The target is a bacterial dTDP-4-amino-4,6-dideoxygalactose transaminase.

Target sequence: MEIGGYIELEKSNKKMLYADKILLNAGRNCLKYIIKAKNIQKIYLPYFLCDSVRDACKDEYINIAYYHISDNFLPKSIELQHDEWIYVVNYYGQLSNQKLEELHNEFSGRMIVDNAQAYFQEPVIGIDTLYTCRKFFGVADGAILSTSQLMTSELSKDESFQHMNFLLGRFERSASEFYGEYAENNKRFKNEPIKKMSELTKNLLNGIDYEFVKEARTTNFNYLHQQLKDINLLTVTKVEGAFAYPLMIENAAEIRKQLIAKKIYIPLLWPNVLDDVEEDSLEYQLALNILPLPCDQRYGVKEMDIIVSEIMNQLRL

Starting binder, the first template: MTEKEIQEAIDSEEFQEQMASSSGKKLAKINFGIDATPPELNKMSLEDKEVLVLLARETFGQKF

A model of the two together, with the target as the first chain:
Amino acid sequence: MEIGGYIELEKSNKKMLYADKILLNAGRNCLKYIIKAKNIQKIYLPYFLCDSVRDACKDEYINIAYYHISDNFLPKSIELQHDEWIYVVNYYGQLSNQKLEELHNEFSGRMIVDNAQAYFQEPVIGIDTLYTCRKFFGVADGAILSTSQLMTSELSKDESFQHMNFLLGRFERSASEFYGEYAENNKRFKNEPIKKMSELTKNLLNGIDYEFVKEARTTNFNYLHQQLKDINLLTVTKVEGAFAYPLMIENAAEIRKQLIAKKIYIPLLWPNVLDDVEEDSLEYQLALNILPLPCDQRYGVKEMDIIVSEIMNQLRL
Amino acid sequence: MTEKEIQEAIDSEEFQEQMASSSGKKLAKINFGIDATPPELNKMSLEDKEVLVLLARETFGQKF
Repeated sequence: MEIGGYIELEKSNKKMLYADKILLNAGRNCLKYIIKAKNIQKIYLPYFLCDSVRDACKDEYINIAYYHISDNFLPKSIELQHDEWIYVVNYYGQLSNQKLEELHNEFSGRMIVDNAQAYFQEPVIGIDTLYTCRKFFGVADGAILSTSQLMTSELSKDESFQHMNFLLGRFERSASEFYGEYAENNKRFKNEPIKKMSELTKNLLNGIDYEFVKEARTTNFNYLHQQLKDINLLTVTKVEGAFAYPLMIENAAEIRKQLIAKKIYIPLLWPNVLDDVEEDSLEYQLALNILPLPCDQRYGVKEMDIIVSEIMNQLRL
Repeated sequence: MTEKEIQEAIDSEEFQEQMASSSGKKLAKINFGIDATPPELNKMSLEDKEVLVLLARETFGQKF
């Protein structure tokens, strides 16, 4: 125990959302935790998903199969055999907890829910559910796992103090200067074992004004939806504390280019999907044609209106 | 990004490797109508080069 000397970063006396859940270092490690704790041998993954989930399953040497989804993000034409599991992604928070309960019953309780895009949607008691903190907040590590089954082995604690520079730099300067360090931090989790969330991330998450974040994201999402619902090929349900607004339109590639040219950053989610499925599949069209519009707590309706105006300009010619 | 930064990203080994992958080729073809070869990349306008780099960064999360 040390007494005196210089003072460290201030500690929050508040509590993060889900403080009573299992706090881990990365979303992929939440999945590895469940695989180990429940002795999963075979899992069905959706075709519409980034390859990091597949890689995590390969690291655990389990059998992987794939399933198609519908345009309302539900699994299609899948029936699990004994001891097979399904990984259900709550894309854009579009699957209500009631729907998740229905799916869980359909799959006889052998379901994992990925709420990486639904941070403000509470887990259903009894359904294995994971969250990724970095998708919503400026932290260098962190994921949250709601499960009834604990691993038997002790976990070491991650440390993120060496990985904070891109967050600090972006806070005081520009994103472009620190992009490389951001990318390096994301990649480190490919090789990190399952660890407890760092004390630094836990402290940062404790200090977040969750009511403000939830309200800001909800207001922005609702504004985008009100302005864009009539051109959206998706039927989108309103959600609180949204990840992003999923706008599906024809010619999305050209609009994405024009938005990026105006420094409105829109990824293609996910490029591996374009390799994994045929061009006439729904998942190919979802990857190609959904624009995940930013609606996070850094912005208000003024910025949302800039995004809407750019989209409407491109569509008029 | 500055012109130097854009060209350094395009010329980087990591970017070239990513764009030579099946996913990278499709990204370039779908969004810019090009094959993602160094000659075709170098013919792009500076504006289009920047957009491709930013799109690839946002999409792949690679260091370039």

All structures and mutation effects described here come from computational predictions, not measurements.

## Variant 1: L27→Y, E50→S, R57→K

Problem: Binder L27 rests on target L268, E50 forms a salt bridge with target K263, and R57 lies against target Y179, hydrogen bonding through its backbone. What do L27→Y, E50→S and R57→K do together?

Solution: They are predicted to destabilize the complex, so the template stays. No reliable pose emerges, which leaves the new contacts unknown and the responsible mutation unidentified.

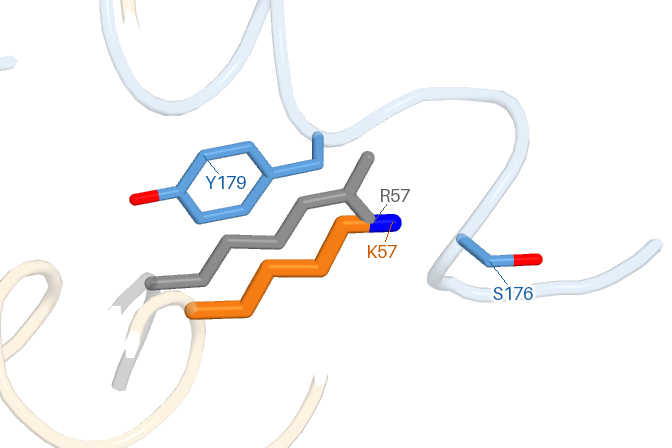
R57→K near target S176 and Y179, with the old side chain gray, the new one orange and target residues blue. Here and below, any dashes link polar atoms that lie close in one sampled model; the description keeps to bonds found in a majority of the models.

## Variant 2: F64→Q

Problem: The binder's terminal loop ends in F64, which has no stable contact with the target. Does F64→Q matter?

Solution: It is expected to enhance affinity greatly, and this variant becomes the template. Q64 only grazes target R28, C50, S52, R134 and K135, but its neighbors rearrange. Binder G61 gains a backbone hydrogen bond to target Y182, Q62 trades its bond to target Y179 for packing on P267, and K63 leaves target E184. Removing the bulky ring probably lets the whole tail settle better.

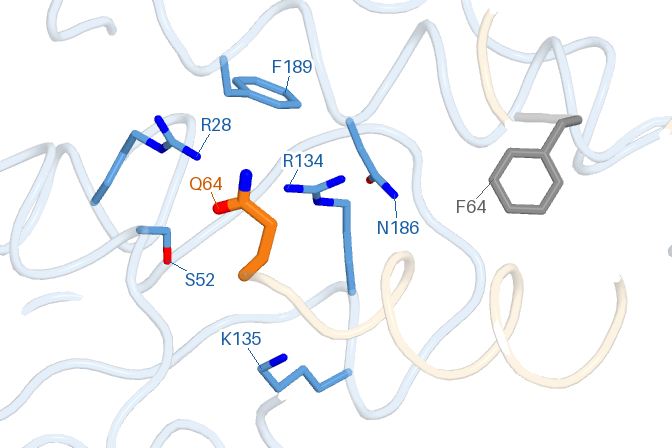
F64→Q near target R28, S52, R134, K135, N186 and F189, with the old binder overlaid on the new pose.

## Variant 3: L54→Q

Problem: L54, in binder helix 5, sits against target I260 and Y265. How does the polar substitution L54→Q fare?

Solution: Predicted affinity hardly moves, and the template keeps leucine. Q54 touches the same two residues, so glutamine's methylene groups may supply enough nonpolar surface.

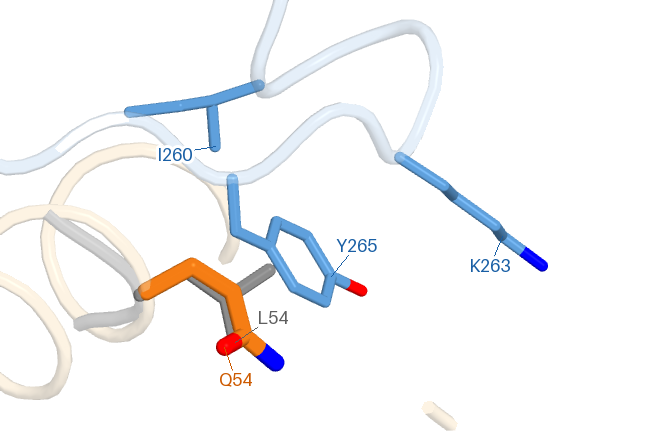
L54→Q beside target I260, K263 and Y265.

## Variant 4: Q64→L

Problem: Binder Q64 lightly brushes the target around R28, S52 and K135. What happens with the hydrophobic replacement Q64→L?

Solution: The complex is predicted to be about as stable, and Q64 stays. Leucine nestles against target G27, R28 and V53 and makes a backbone hydrogen bond to S52. This suggests that the earlier gain owes more to losing phenylalanine than to adding polarity.

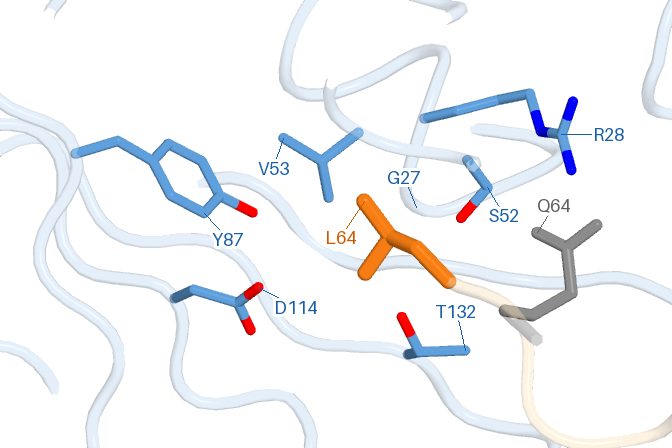
Q64→L among target G27, R28, S52, V53, Y87, D114 and T132.

## Variant 5: E17→K, L27→S, F32→Y

Problem: Binder E17 forms a salt bridge with target K187, while L27 and F32 in helix 3 lean on target L268 and K257, respectively. What follows from E17→K, L27→S and F32→Y?

Solution: The trio is expected to reduce affinity sharply and is dropped. Y32 still meets target K257, but K17 and S27 hold no lasting contacts. Reversing a charge near a lysine and shrinking a hydrophobic side chain could both be costly, though their effects cannot be separated.

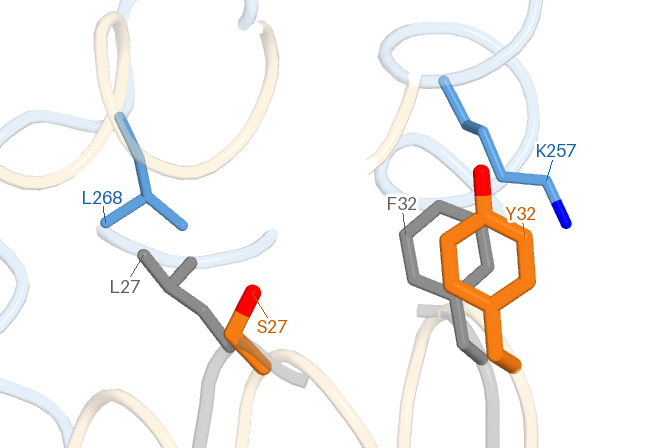
F32→Y and L27→S with target K257 and L268.

## Variant 6: T59→I

Problem: T59, in binder helix 5, touches target L268 and P271 and hydrogen bonds to the L268 backbone. What does T59→I do?

Solution: It is predicted to destabilize the complex, so the template is unchanged. Isoleucine touches both residues but has no hydroxyl to bond with the backbone, which is the likely cost.

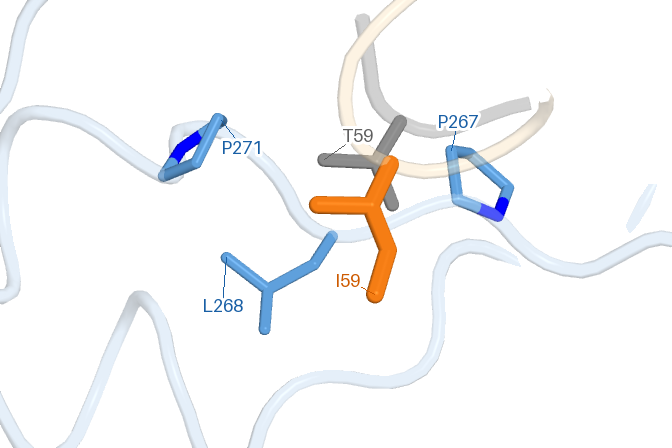
T59→I beside target P267, L268 and P271.

## Variant 7: E58→I

Problem: Binder E58 lies along target Y265 and P267. How does removing its charge with E58→I play out?

Solution: Expected affinity is essentially level, and E58 remains. Isoleucine keeps both contacts and adds target I260 and I266, while binder K26 loses its packing against target D275. The wider hydrophobic contact brings no evident benefit.

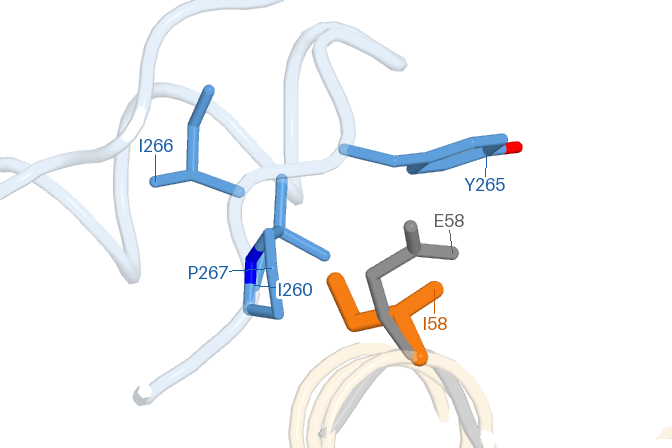
E58→I with target I260, Y265, I266 and P267.

## Variant 8: T59→S

Problem: Binder T59 carries a hydroxyl and a methyl group beside target L268 and P271. What if T59→S removes just the methyl?

Solution: This mutation is predicted to stabilize the complex and joins the template. Serine retains both packing partners and the hydrogen bond to the target L268 backbone. The contacts alone do not explain the gain, but a smaller residue may place its hydroxyl with less crowding.

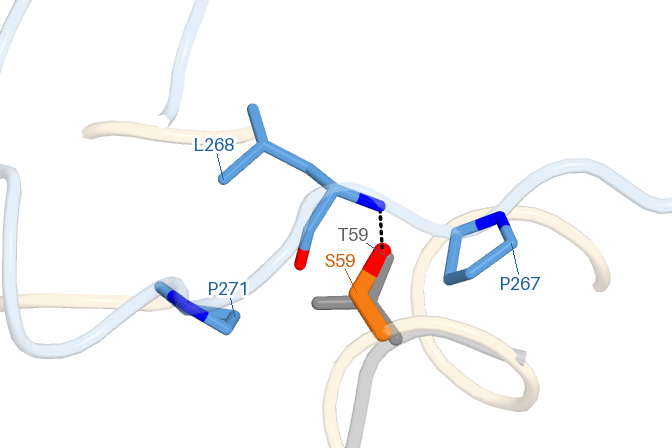
T59→S beside target P267, L268 and P271.

## Variant 9: L54→Q with S59

Problem: In the S59 template, binder L54 still rests on target I260 and Y265. What does L54→Q do in this setting?

Solution: Again, no real shift in stability is predicted, and leucine stays. Glutamine preserves both contacts, supporting the idea that this position tolerates some polarity.

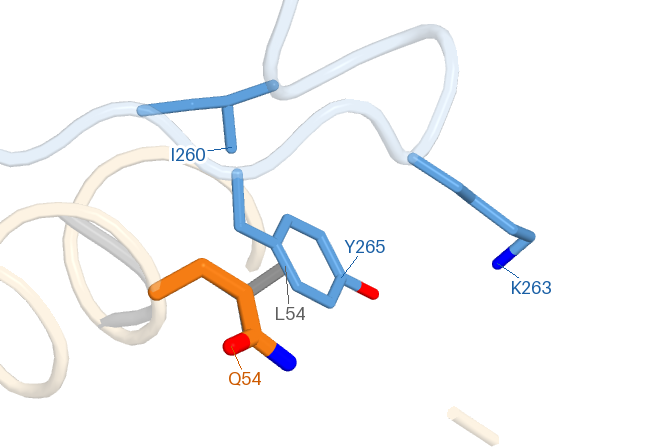
L54→Q near target I260, K263 and Y265.

## Variant 10: E58→I with S59

Problem: Binder E58, now next to serine, still contacts target Y265 and P267. How does E58→I fare here?

Solution: It is expected to leave affinity about the same and is not kept. I58 again adds target I260 and I266. Elsewhere, binder E14 gains a hydrogen bond to target Y179 while E17 loses its salt bridge to target K187, so gains and losses may cancel.

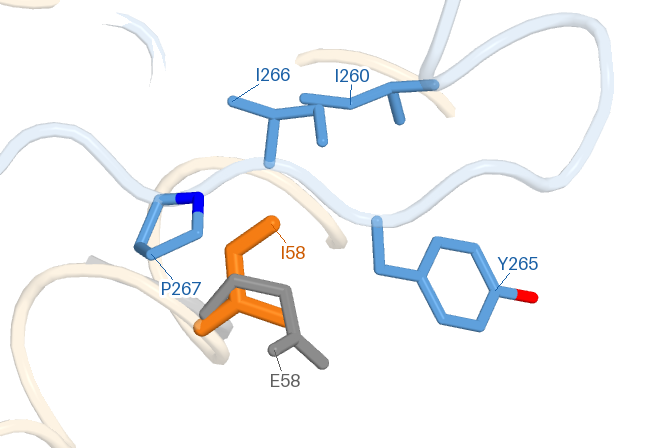
E58→I among target I260, Y265, I266 and P267.

## Variant 11: Q18→F

Problem: Q18, in binder helix 2, just skims target Y179. What comes of introducing an aromatic ring with Q18→F?

Solution: Predicted stability holds steady, and the template keeps Q18. The ring finds no consistent partner on the target, probably because it lies at the fringe of the interface.

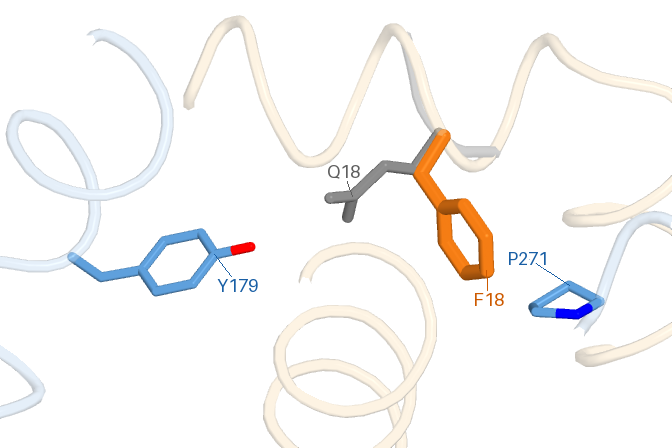
Q18→F with target Y179 and P271.

## Variant 12: I10→L

Problem: I10, in binder helix 1, has no persistent target contact. What is the effect of I10→L?

Solution: The swap is predicted to be neutral, and I10 stays. Leucine does not engage the target either, and as an isomer of isoleucine it presumably serves the fold similarly.

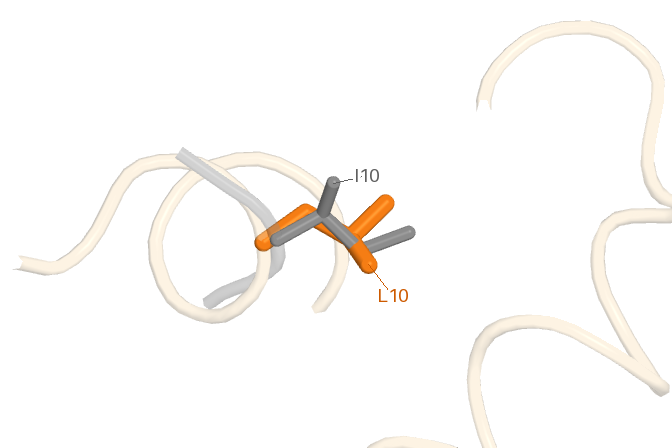
I10→L, with no target residue close enough to draw.

## Variant 13: S59→E

Problem: Binder S59 sits against target L268 and P271, hydrogen bonded to the L268 backbone. How does the site respond to S59→E?

Solution: The mutation is predicted to destabilize the complex severely, so serine stays. Glutamate touches both residues but loses the hydrogen bond, and binder Q62 and K63 lose their backbone bonds to target W270 and K135. A carboxylate cannot donate a hydrogen bond as a hydroxyl does, and its extra bulk and charge may displace the tail.

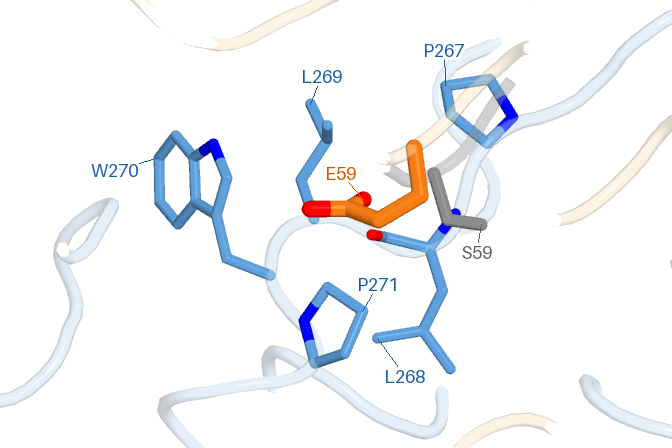
S59→E beside target P267, L268, L269, W270 and P271.

## Variant 14: E17→N, I30→H, N31→Y

Problem: Binder E17 pairs with target K187, and I30 grazes target L274, Y284 and L288. Binder N31 meets target K257 through packing and a backbone hydrogen bond. What do E17→N, I30→H and N31→Y do together?

Solution: They are expected to enhance affinity, and all three enter the template. N17 gives up the salt bridge, while H30 settles on target A253 and L288. Y31 keeps the backbone bond, spreads over target A253, R256, K257 and L268, and hydrogen bonds to R256. Broader coverage by the two rings is a plausible cause, though no mutation is tested alone.

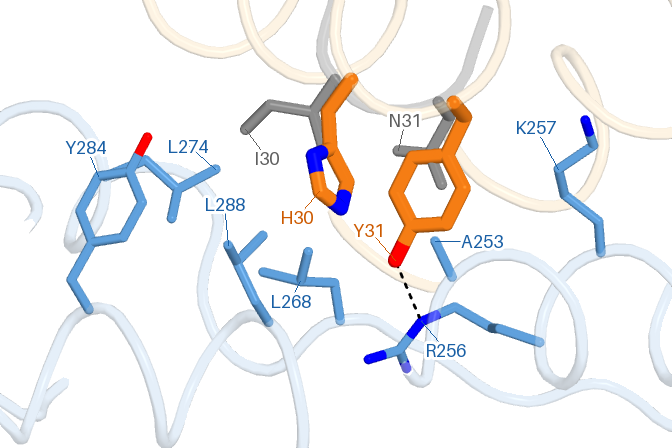
N31→Y and I30→H among target A253, R256, K257, L268, L274, Y284 and L288.

## Variant 15: E14→D, S22→E, Q64→L

Problem: Binder E14 forms a salt bridge with target K187, and S22 hydrogen bonds to target D275. Binder Q64 now lies against target L49, C50, D114 and A116, bonding to D114, Q117 and T132. What results from E14→D, S22→E and Q64→L?

Solution: Little changes in predicted affinity, and the template stands. D14 keeps the salt bridge but sits near the like charge of target E184, while E22 scarcely reaches target D275. L64 shifts to target G27, R28, V53 and L130, with a backbone bond to S52. That alternative seat may make up for the lost polar contacts.

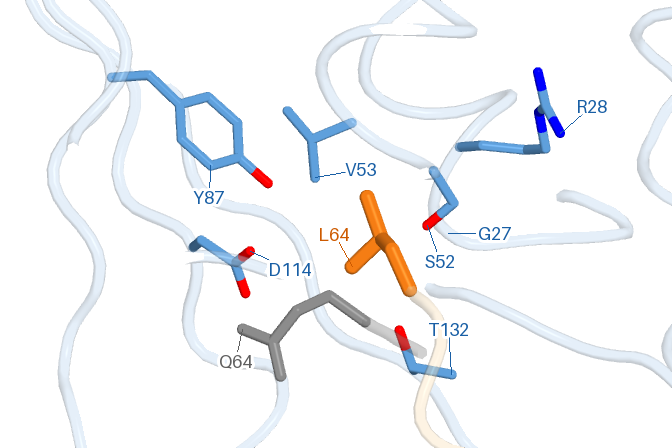
Q64→L near target G27, R28, S52, V53, Y87, D114 and T132.

## Variant 16: E14→Q, F32→E, R57→L

Problem: Binder E14 pairs with target K187, F32 rests on target K257, and R57 on target Y179. How do E14→Q, F32→E and R57→L affect the complex?

Solution: They are predicted to destabilize it strongly, and none is kept. Q14 loses the salt bridge and merely brushes target G180 and A183. E32 forms a new bridge to target K257, and L57 still meets target Y179. Binder S23 and K26 also lose their polar bonds to target D275. These losses may outweigh the new ion pair, but no single mutation can be blamed.

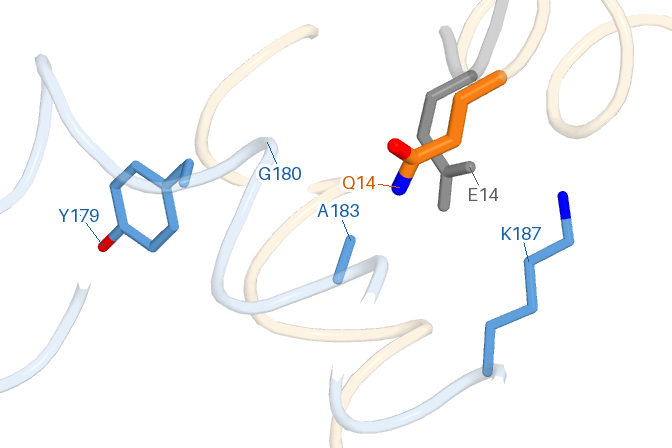
E14→Q near target Y179, G180, A183 and K187.

## What the predictions favor

The best design is variant 14: MTEKEIQEAIDSEEFQNQMASSSGKKLAKHYFGIDATPPELNKMSLEDKEVLVLLARESFGQKQ

It carries E17→N, I30→H, N31→Y, T59→S and F64→Q, which together are expected to enhance affinity greatly over the starting binder.

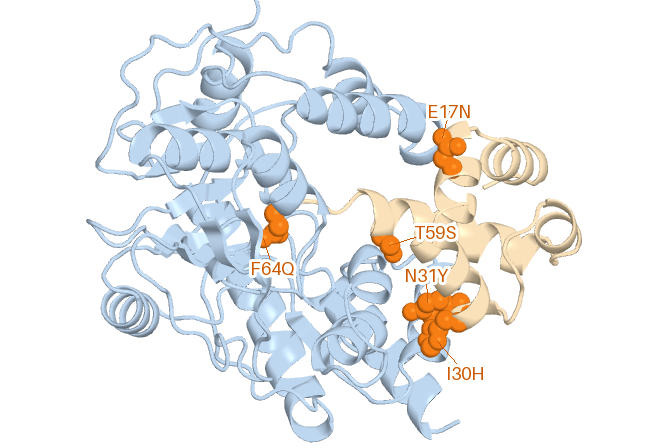
The whole final complex, with the target pale blue, the binder pale orange and side chains that differ from the start as orange spheres.

The predictions favor two binder helices covering the target from A253 to D275. In helix 3, polar S22, S23 and K26 engage target D275, while hydrophobic L27 covers target L268 and P271. Rings at binder positions 30 to 32 cover target A253, R256, K257 and L288, though the evidence for them comes from combined mutations.

In helix 5, nonpolar V51, L54 and L55 gather around target I260. The clearest preference is a small hydroxyl side chain at binder position 59, ideally serine, bonding to the target L268 backbone. Positions 54 and 58 are more forgiving, accepting glutamine and isoleucine, respectively. Acidic binder residues at 14 and 50 pair with target K187 and K263, and the tail does about equally well ending in glutamine or leucine.

The predictions argue against phenylalanine at binder position 64, isoleucine or glutamate at 59, and combinations that strip away a salt bridge to target K187 along with helix 3 contacts to target L268 or D275.